# Shaping an antibody Fv against peptidyl-tRNA hydrolase

A tyrosine on a helix of peptidyl-tRNA hydrolase from Methanosarcina acetivorans was the landmark of this binding site, which also took in nearby strands and a long loop. The binder was an antibody Fv. None of its variants was made or assayed, and all structures and binding effects are predictions.

Target sequence: MSEYKQCIVTRDDLKLSKGKFAVQVAHAALSAAEWASKSDLEKWKEGGQKKIVLRVPTIKDLYELKEKARREGLPTALIQDAGLTEIPAGTVTVLGIGPAKEEVIDKVTRDLKLV

Starting design: VH: EVQLVESGGGLVQPGGSLRLSCAASGFTLSHYWMNWVRQAPGKGLEWVGEIKYKRNKYTTHYAESVKGRFTISRDDSKNSLYLQMNSLKTEDTAVYYCARLGPPVVDYQPVDENFDPWGQGTTVTVSS VL: DIVMTQTPLSLSVTPGQPASISCKSSQSVENEYGDTFLNWVLQKPGQSPQRLIYEAFMRQSGVPDRFSGSGSGTDFTLKISRVEAEDVGVYYCMQHFSGPTFGQGTKLEIK

Predicted complex (target, then binder):
């Protein structure tokens, strides 16, 4: 049975309030899903929209994961939050990956820790 | 397709005035800070100024070389950006570009993988 | 204002050979959250500028992998592993940490 999931990857080096963190995760989930194929999106929705929230140490790790996911053909969205920094422009906070088949997602995220 | 189209360039005498326009299409201008950049003949790129968006009360900042003489404005309802140039000098002769030079400053925004747009430019010549 | 200094200002390169351009800023272009506000921009002859690299090291979509960016803080480098004829133009580093400013540009020519 093929399962579908979406991964949201957060940064350990940012301190976000619970509300702000939740909103950033929500942004990533919606934005990444907009890039999914119609088939993957529908199958993920039918399976209950499984989401896993993972963490990495730094912003550079997010950029590296985005590139790794792109090379695997996965939909991604890297989210920037203007409310964290006044000057300069807003900070990159979270990365959404998928939805897609779990086996493809796992190639990118297998070694990452849960939040 | 994302586009920026500048217009309003021309020949003007020193001390004169000129108003440049920039029409945006394919994206919502109101979500972005916008910039003017110029390039004198045979020279490099020079930032002219920026205008922020509504949340920042449309505040503007200018390069020292144009401060007090140039004014940037925008009309988000027309998806348009403007540069009013007064007291023009021969050293203001350049191609003028409007450009989106960095990430938007909204509550959130996906990082745009597409090239940040620059217009084709409009030529301003200041000479006697 | 943050001053951006590029070296060299001109390069003449045999096709297939590497090229390297240095960019130094008068102060850090990193924020306290780890964002690096450093882009590389190419202006090909007769064209408008186009972004090649953002975040100091991320290639813009459609940019060949022979282009790479590196550096941090105040010291940045753009490398082209094997220069091709289509790479001709003027390369600018640009910061957008505090009021955007550009380096002087590096003109790349083919020998």
């Amino acid at each position: 049975m093929s399962e579908y999931k979406q991964c949201i990857v957060t940064r350990d080096d940012l301190k976000l309030s619970k509300g702000k963190f939740a909103v950033q995760v929500a942004h990533a989930a919606l934005s990444a899903a907009e890039w999914a194929s119609k088939s993957d999106l529908e199958k993920w929705k039918e399976g209950g929209q499984k989401k896993i929230v993972l963490r990495v140490p730094t912003i550079k790790d997010l950029y590296e994961l985005k590139e790794k996911a792109r090379r695997e053909g996965l939909p991604t969205a890297l989210i920037q939050d203007a409310g964290l920094t006044e000057i300069p422009a807003g900070t990159v906070t979270v990365l959404g990956i998928g939805p897609a088949k779990e086996e493809v997602i796992d190639k990118v995220t297998r070694d990452l820790k849960l939040v | 397709e994302v586009q920026l189209v500048e217009s309003g360039g021309g020949l003007v005498q020193p001390g004169g005035s000129l108003r440049l326009s920039c029409a945006a299409s394919g994206f919502t201008l109101s979500h972005y800070w916008m910039n003017w950049v110029r390039q004198a003949p045979g020279k490099g790129l020079e930032w002219v100024g920026e205008i922020k968006y509504k949340r920042n009360k449309y505040t503007t900042h200018y390069a020292e070389s144009v401060k007090g003489r140039f004014t940037i404005s925008r009309d988000d309802s027309k998806n348009s950006l403007y540069l009013q140039m007064n007291s023009l000098k021969t050293e203001d002769t350049a191609v003028y570009y409007c450009a989106r030079l960095g990430p938007p400053v909204v509550d959130y925004q996906p990082v745009d993988e597409n090239f940040d747009p620059w217009g084709q430019g409009t030529t301003v010549t200041v000479s006697s | 204002d943050i001053v951006m200094t590029q070296t060299p200002l001109s390069l003449s390169v045999t096709p297939g050979q590497p090229a390297s351009i240095s960019c130094k800023s008068s102060q850090s272009v990193e924020n306290e959250y780890g964002d690096t506000f450093l882009n590389w921009v190419l202006q090909k002859p007769g064209q408008s500028p186009q972004r090649l690299i953002y975040e100091a090291f991320m290639r813009q979509s459609g940019v060949p992998d022979r282009f790479s960016g590196s550096g941090s803080g105040t010291d940045f480098t753009l490398k082209i592993s094997r220069v091709e004829a289509e790479d001709v133009g003027v390369y600018y580093c640009m910061q957008h940490f505090s009021g955007p400013t550009f380096g002087q540009g590096t003109k790349l020519e083919i020998k």

Residues are numbered sequentially along each chain. Those marked heavy or light belong to the antibody, and all others to the target.

In the starting model, that tyrosine, Tyr63, lay against light Glu55, Phe57 and Met58 of CDR-L2. In CDR-H3, heavy Gln109 and Val111 formed main-chain hydrogen bonds with target Gln80 and Leu78, respectively, while heavy Glu113 made a salt bridge to target Lys66. In CDR-L1, light Tyr33 and Asp35 met the surface around target Thr91. Each round applied several swaps to the parent sequence, the best design up to that point.

## The Leu78–Gln80 strand and the adjoining loop

In round 1, heavy His31→Tyr/Tyr108→Gly/Gln109→Ile was predicted to stabilize the complex. Heavy Tyr108 had packed against target His27 and Ile79. That packing went, as did the main-chain bond from heavy 109, but the backbone of heavy Pro104 now bonded to target Gln80, and heavy Asp107 to target His27. Glycine's flexibility may have let the loop settle differently, although no swap was tried alone. Heavy 31 made no lasting contact in either form. This variant became the parent sequence.

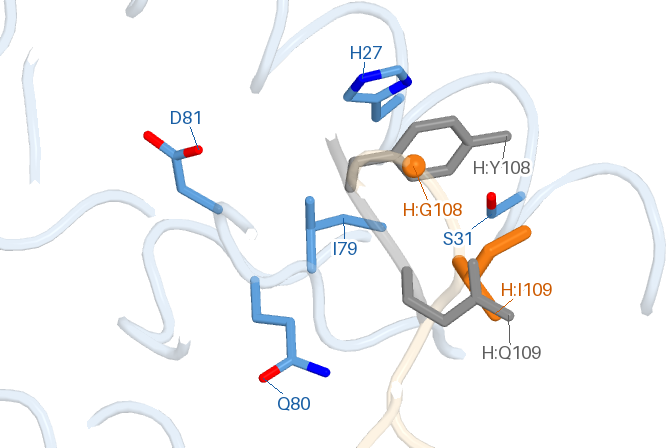
Heavy Tyr108→Gly/Gln109→Ile near target His27, Ile79 and Gln80, with old side chains gray, new ones orange and target residues blue. Here and below, any dashes link polar atoms that lie close in one sampled model; the description keeps to bonds found in a majority of the models.

Round 2 introduced heavy Tyr53→Ser/Val111→Ile, and predicted affinity rose slightly. Heavy Ile111 kept valine's main-chain bond and packing with target Leu78, as suits another β-branched, strand-favoring residue. Heavy 53 had no steady partner before or after, and heavy Pro104 lost its packing against target Gln80, so the contacts offered no clear reason for the gain. Both swaps were carried forward.

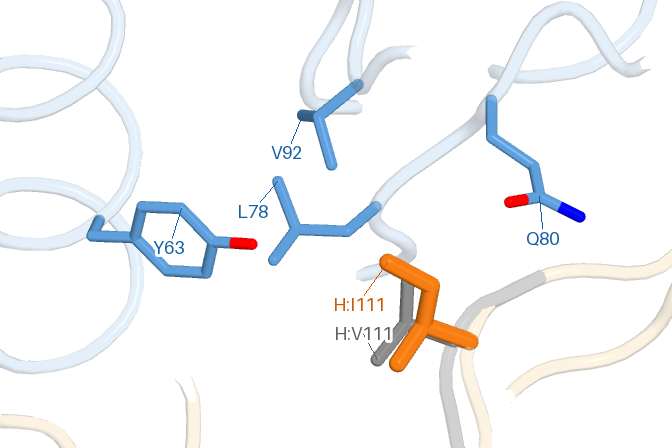
Heavy Val111→Ile with target Tyr63, Leu78, Gln80 and Val92.

With heavy Trp33→Tyr and light His96→Tyr in round 3, the modelled interface deteriorated slightly. The tryptophan had only grazed target Ile87, whereas heavy Tyr33 rested on target Ala89, and light Tyr96 came just within reach of target Pro88. However, heavy Pro103 left target Ala89 and light Phe57 left target Lys60, perhaps offsetting the new contacts. Neither swap was kept.

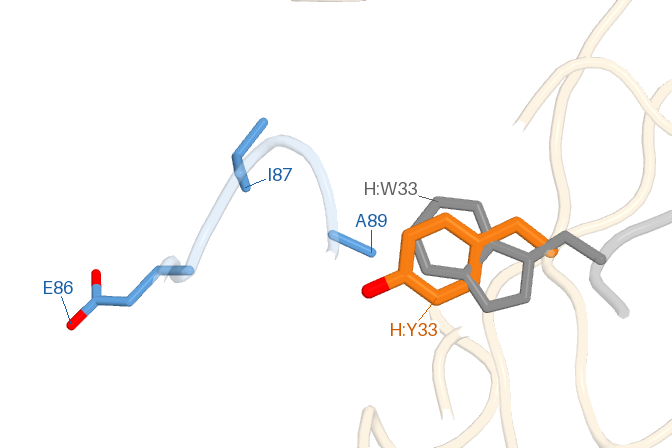
Heavy Trp33→Tyr beside target Glu86, Ile87 and Ala89.

Round 4, heavy Pro103→Val with light Gly34→Val/Glu55→Ile, was predicted to weaken binding greatly. Each new side chain kept its predecessor's partner, but light Asp35 lost its hydrogen bond to target Thr91, and CDR-L1 packing against target Thr85 and Pro88 disappeared. Proline and glycine have unusual backbone preferences, so replacing them may have disturbed the loops. The parent sequence stood.

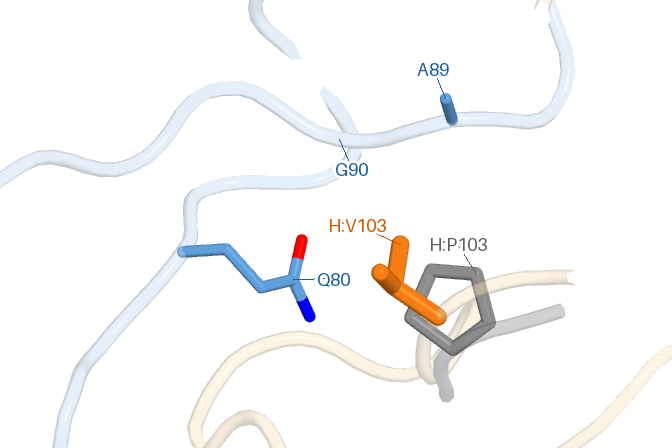
Heavy Pro103→Val near target Gln80, Ala89 and Gly90.

## Around His27 and Asp81

Heavy Arg55→Phe/Asp107→Ile, in round 5, was expected to reduce affinity. Heavy Phe55 gained nonpolar contact with target Ile87. Heavy Ile107 lay against target Ala82 and removed a negative charge close to target Asp81, but could not replace the aspartate's hydrogen bond to target His27. Packing against target Pro88 and Ala89 also receded. These losses apparently outweighed the relief from repulsion, and the swaps were dropped.

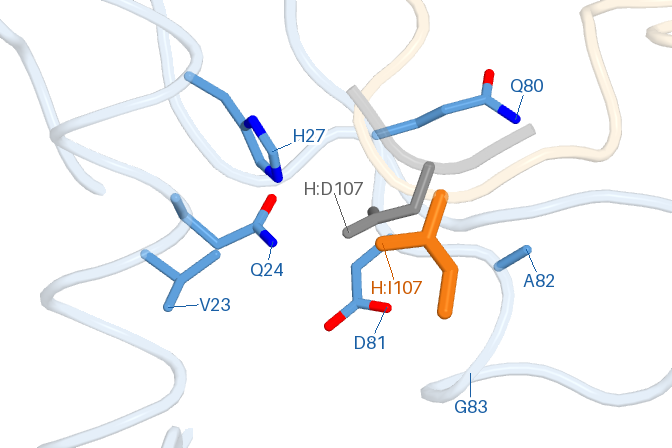
Heavy Asp107→Ile among target His27, Asp81 and Ala82.

In round 6, heavy Trp33→Tyr/Asp107→Pro with light Met58→Ile made predicted affinity fall sharply. Heavy Pro107 traded the bond to target His27 for packing against target Ala82 and Leu84, and heavy Pro104 lost its backbone bond to target Gln80. Light Ile58 still touched target Tyr63, while heavy Tyr33 found no stable partner. Both replacements of heavy Asp107 hinted that a polar group suited this spot, though neither was isolated. The parent sequence was retained.

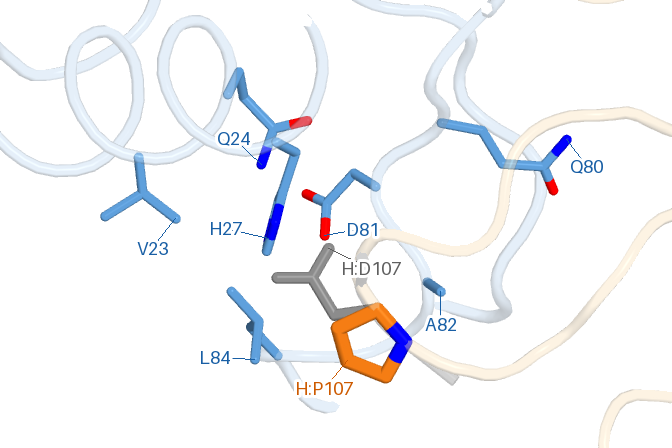
Heavy Asp107→Pro with target His27, Asp81, Ala82 and Leu84.

## The periphery and the Thr91 patch

Round 7 combined heavy Lys57→Ser with light Gly99→Tyr and left predicted affinity essentially unchanged. Neither position engaged the target steadily, before or after. Light Asp35 again lost its bond to target Thr91, suggesting that this loss alone did not explain round 4. The pair was not adopted in this round.

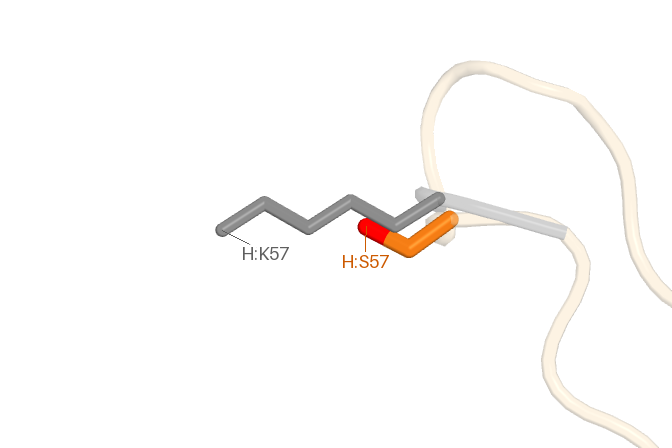
Heavy Lys57→Ser, with no target residue close enough to draw.

Heavy Pro104→Leu/Glu113→Tyr and light Tyr33→Leu, in round 8, were predicted to destabilize the complex slightly. Both leucines preserved the existing backbone bonds, but light Leu33 lacked the aromatic ring's contact with target Leu14 and Leu84. Heavy Tyr113 exchanged salt bridges with target Lys66 and Arg70 for a hydrogen bond to target Glu34 and packing against target Trp35, which may have softened the loss. The swaps were set aside.

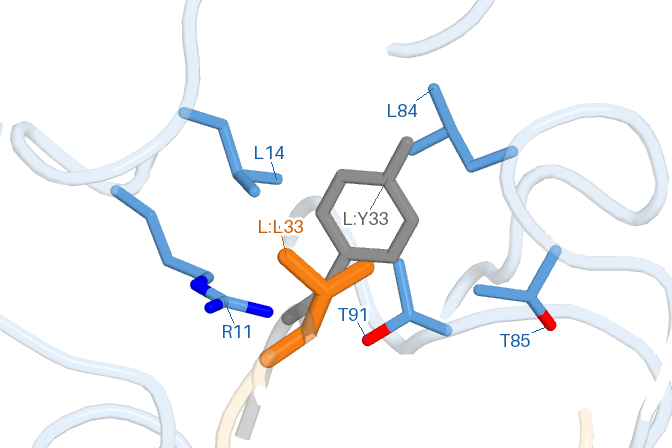
Light Tyr33→Leu near target Arg11, Leu14, Leu84 and Thr91.

## The strand edge at Gln80

After heavy Ile109→Ser and light Phe37→Met/Glu55→Leu in round 9, the modelled interface deteriorated. Heavy Ser109 bonded to target Gln80 through both backbone and side chain, but light Met37 only skimmed target Pro88, where phenylalanine had packed, and light 55 left target Tyr63. The whole antibody shifted, gaining CDR-H2 contacts with the long loop while losing packing at target Leu78 and the salt bridge to target Lys66. The new bonds seemingly did not repay those losses, and the parent sequence stayed.

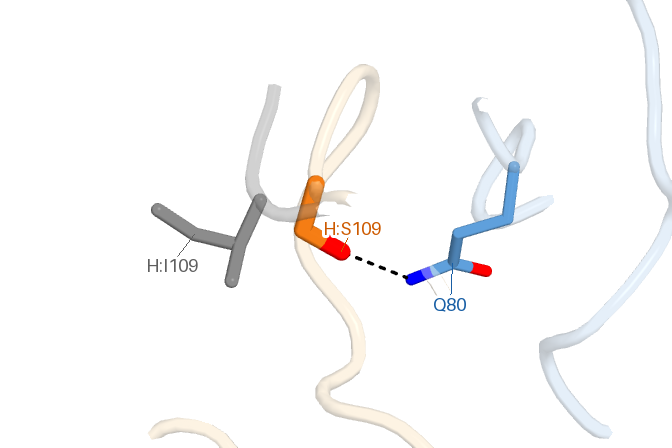
Heavy Ile109→Ser beside target Gln80.

Round 10 brought heavy Gly108→His/Pro110→Phe and light Asn31→Thr, which together were predicted to weaken binding. Heavy His108 bonded to target His27 and Gln80, heavy Phe110 lay against target Ser31, Trp35 and Ala77, and light Thr31 met target Pro88. All had been glancing positions before. Packing was lost at target Lys66, Thr85 and Ala89, so the added bulk may have unsettled other parts of the interface. None of the swaps was kept.

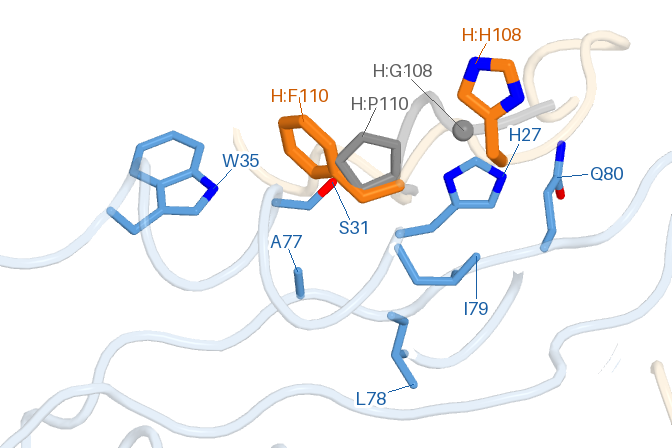
Heavy Gly108→His/Pro110→Phe with target His27, Ser31, Trp35, Ala77 and Gln80.

## From Arg70 across to Thr91

Predicted affinity fell in round 11 with heavy Asn114→Asp and light Tyr54→Asp/Ser61→Trp. Heavy Asp114 turned a faint contact with target Arg70 into a salt bridge, and light Trp61 lay against target Arg70 and Arg71, both chemically reasonable pairings. Light Asp54, however, lost the tyrosine's marginal contact with target Tyr63. Replacing a framework aromatic with a charge may have undermined the neighboring loops. The parent sequence was unchanged.

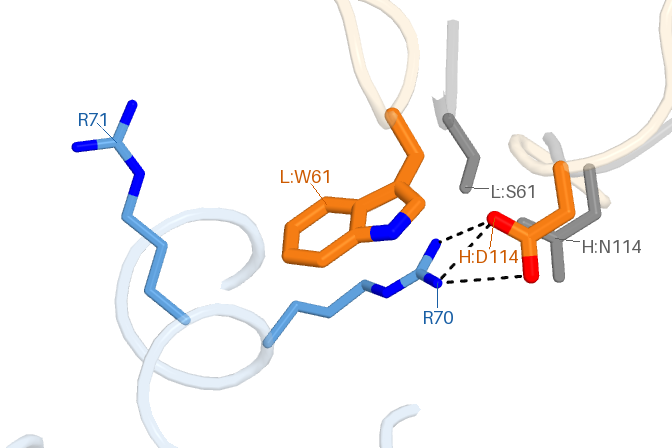
Light Ser61→Trp and heavy Asn114→Asp beside target Arg70 and Arg71.

In round 12, heavy Pro104→Thr with light Tyr33→Leu/Asp35→Asn was expected to reduce affinity severely. Heavy Thr104 touched target Gln80 without the former backbone bond. Light Asn35 bonded to the backbone of target Gly90 and Val92 but no longer to target Thr91, and light Leu33 fell short of target Leu84. The same leucine had accompanied only a slight decline in round 8, which cast suspicion on the other swaps or their combination. All were discarded.

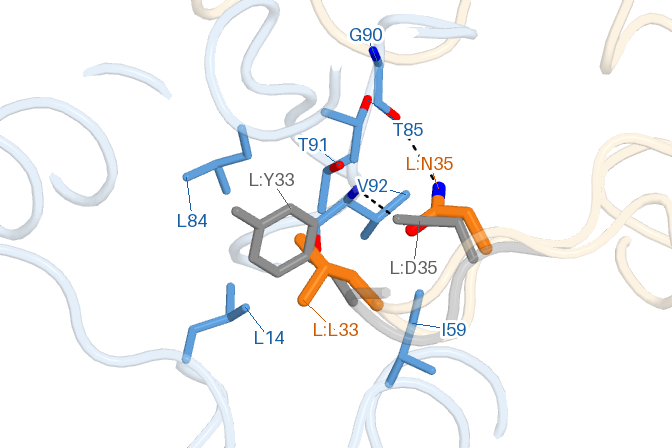
Light Tyr33→Leu/Asp35→Asn near target Leu14, Leu84, Gly90, Thr91 and Val92.

## The Glu86 loop and the Tyr63 helix

Round 13 joined heavy Trp33→Arg/Lys57→Ser with light Gly99→Tyr, and the modelled interface improved slightly. Where tryptophan had merely brushed the loop, heavy Arg33 bonded to the backbone of target Glu86 and lay along target Glu86 and Ile87. Light Tyr99 now reached target Ile87, and heavy Lys52 and Ser53 engaged target Glu86, although heavy Ser57 remained unengaged. Because the other two swaps had been neutral in round 7, the arginine accounted for the gain in this background. Its long, positive side chain plausibly suited a loop with adjacent acidic and nonpolar residues. All three swaps entered the parent sequence.

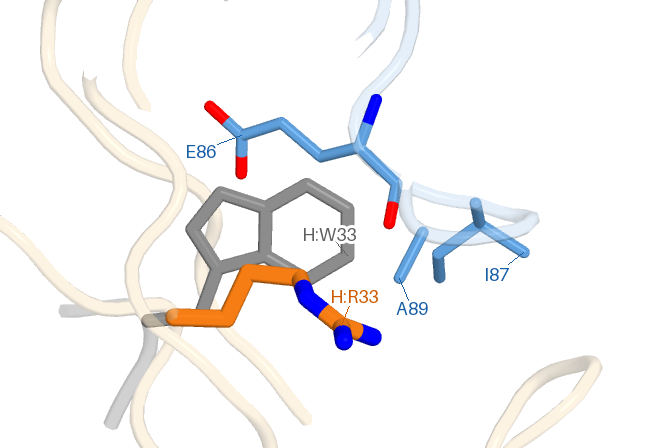
Heavy Trp33→Arg with target Glu86, Ile87 and Ala89.

Light Gly34→Phe/Met58→Tyr, in round 14, was predicted to destabilize the complex. Light Phe34 reached target Asp13, and light Tyr58 kept methionine's contact with target Tyr63. Nearby, light Asp35 came away from target Ile59, and light Glu55 from target Tyr63. The larger rings may have crowded their neighbors, and neither was retained.

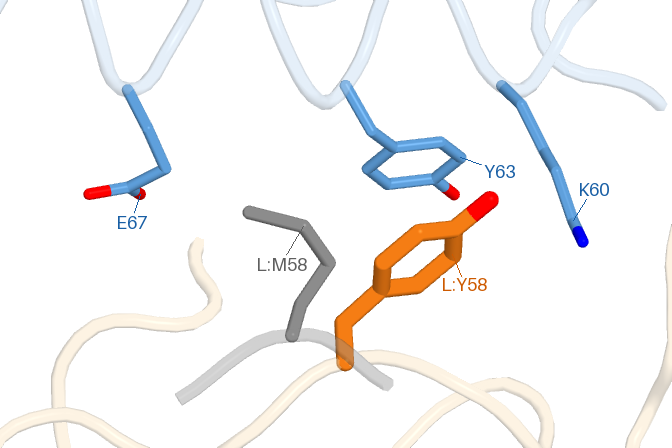
Light Met58→Tyr near target Lys60, Tyr63 and Glu67.

With heavy Ser53→Asn/Asn56→Gly/Pro110→Val in round 15, predicted affinity fell. Heavy 53 and 56 both lost their hydrogen bonds to target Glu86, and heavy Arg33 moved to the backbone of target Ile87 and Pro88. Heavy 110 switched its packing from target Ser31 to Ala77. Dismantling the polar network around the glutamate was a likely cost, and the parent sequence held.

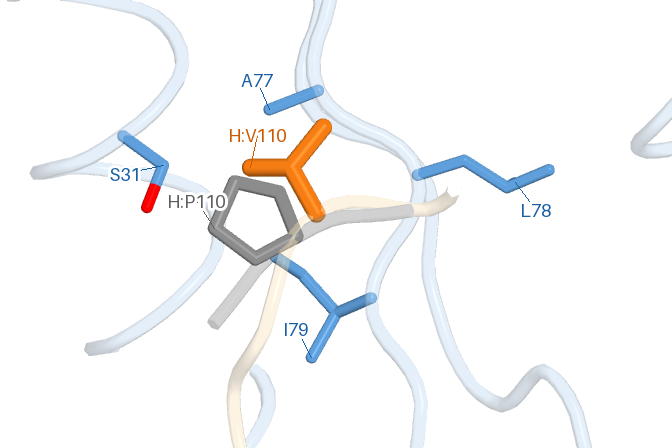
Heavy Pro110→Val among target Ser31, Ala77, Leu78 and Ile79.

Round 16, heavy Gly108→Tyr with light Glu55→Ile/Ser98→Trp, was expected to reduce affinity. The restored heavy Tyr108 only grazed target His27 and Ser31, as glycine had. Light Ile55 stayed against target Tyr63. Light Trp98 settled on target Ile87, but heavy Lys52 lost that contact, and heavy Asp107 changed partners. The extra bulk seemed mainly to redistribute contacts, and the swaps were not kept.

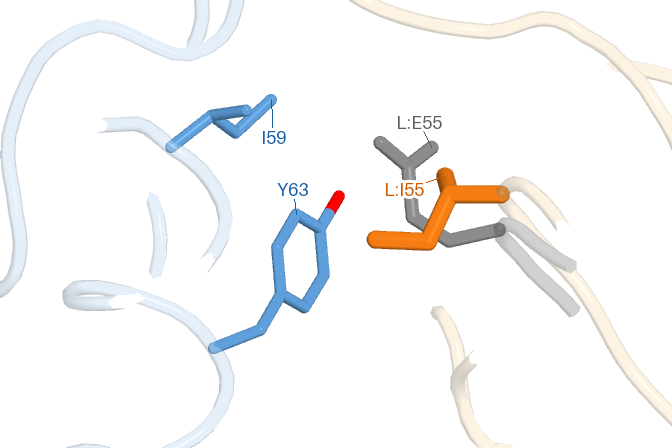
Light Glu55→Ile beside target Ile59 and Tyr63.

## The whole interface

The best design was that of round 13, carrying heavy His31→Tyr/Trp33→Arg/Tyr53→Ser/Lys57→Ser/Tyr108→Gly/Gln109→Ile/Val111→Ile and light Gly99→Tyr. Together these were predicted to strengthen binding greatly over the start, with moderate confidence in the modelled interface.

Final design: VH: EVQLVESGGGLVQPGGSLRLSCAASGFTLSYYRMNWVRQAPGKGLEWVGEIKSKRNSYTTHYAESVKGRFTISRDDSKNSLYLQMNSLKTEDTAVYYCARLGPPVVDGIPIDENFDPWGQGTTVTVSS VL: DIVMTQTPLSLSVTPGQPASISCKSSQSVENEYGDTFLNWVLQKPGQSPQRLIYEAFMRQSGVPDRFSGSGSGTDFTLKISRVEAEDVGVYYCMQHFSYPTFGQGTKLEIK

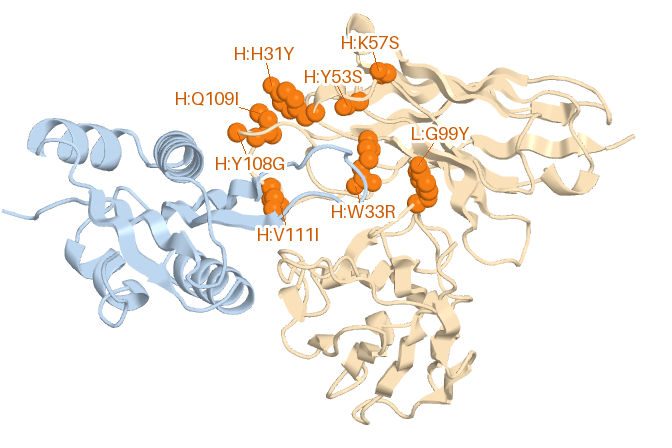
The final complex, with the target pale blue, the binder pale orange and side chains that differ from the start as orange spheres.

Along the target's strand, the predictions favored a β-branched hydrophobic residue at heavy 111 paired with target Leu78, and a backbone bond from heavy Pro104 to target Gln80, accompanied by aspartate at heavy 107 and glycine at heavy 108. At target Glu86 and Ile87, they favored arginine at heavy 33 and small hydrogen-bonding side chains at heavy 53 and 56. Aromatic light Tyr33 and acidic light Asp35 held the Thr91 patch, light Tyr54, Glu55, Phe57 and Met58 surrounded target Tyr63, and acidic heavy Glu113 matched target Lys66.

The predictions disfavored variants with nonpolar replacements for heavy Asp107 or light Glu55, larger residues at heavy Gly108 or light Gly34, or substitutions of the CDR-H3 prolines. Because those swaps came in groups, each warning is tentative. Overall, the models favored keeping the loop-shaping residues and polar networks over adding bulky side chains for more local contact.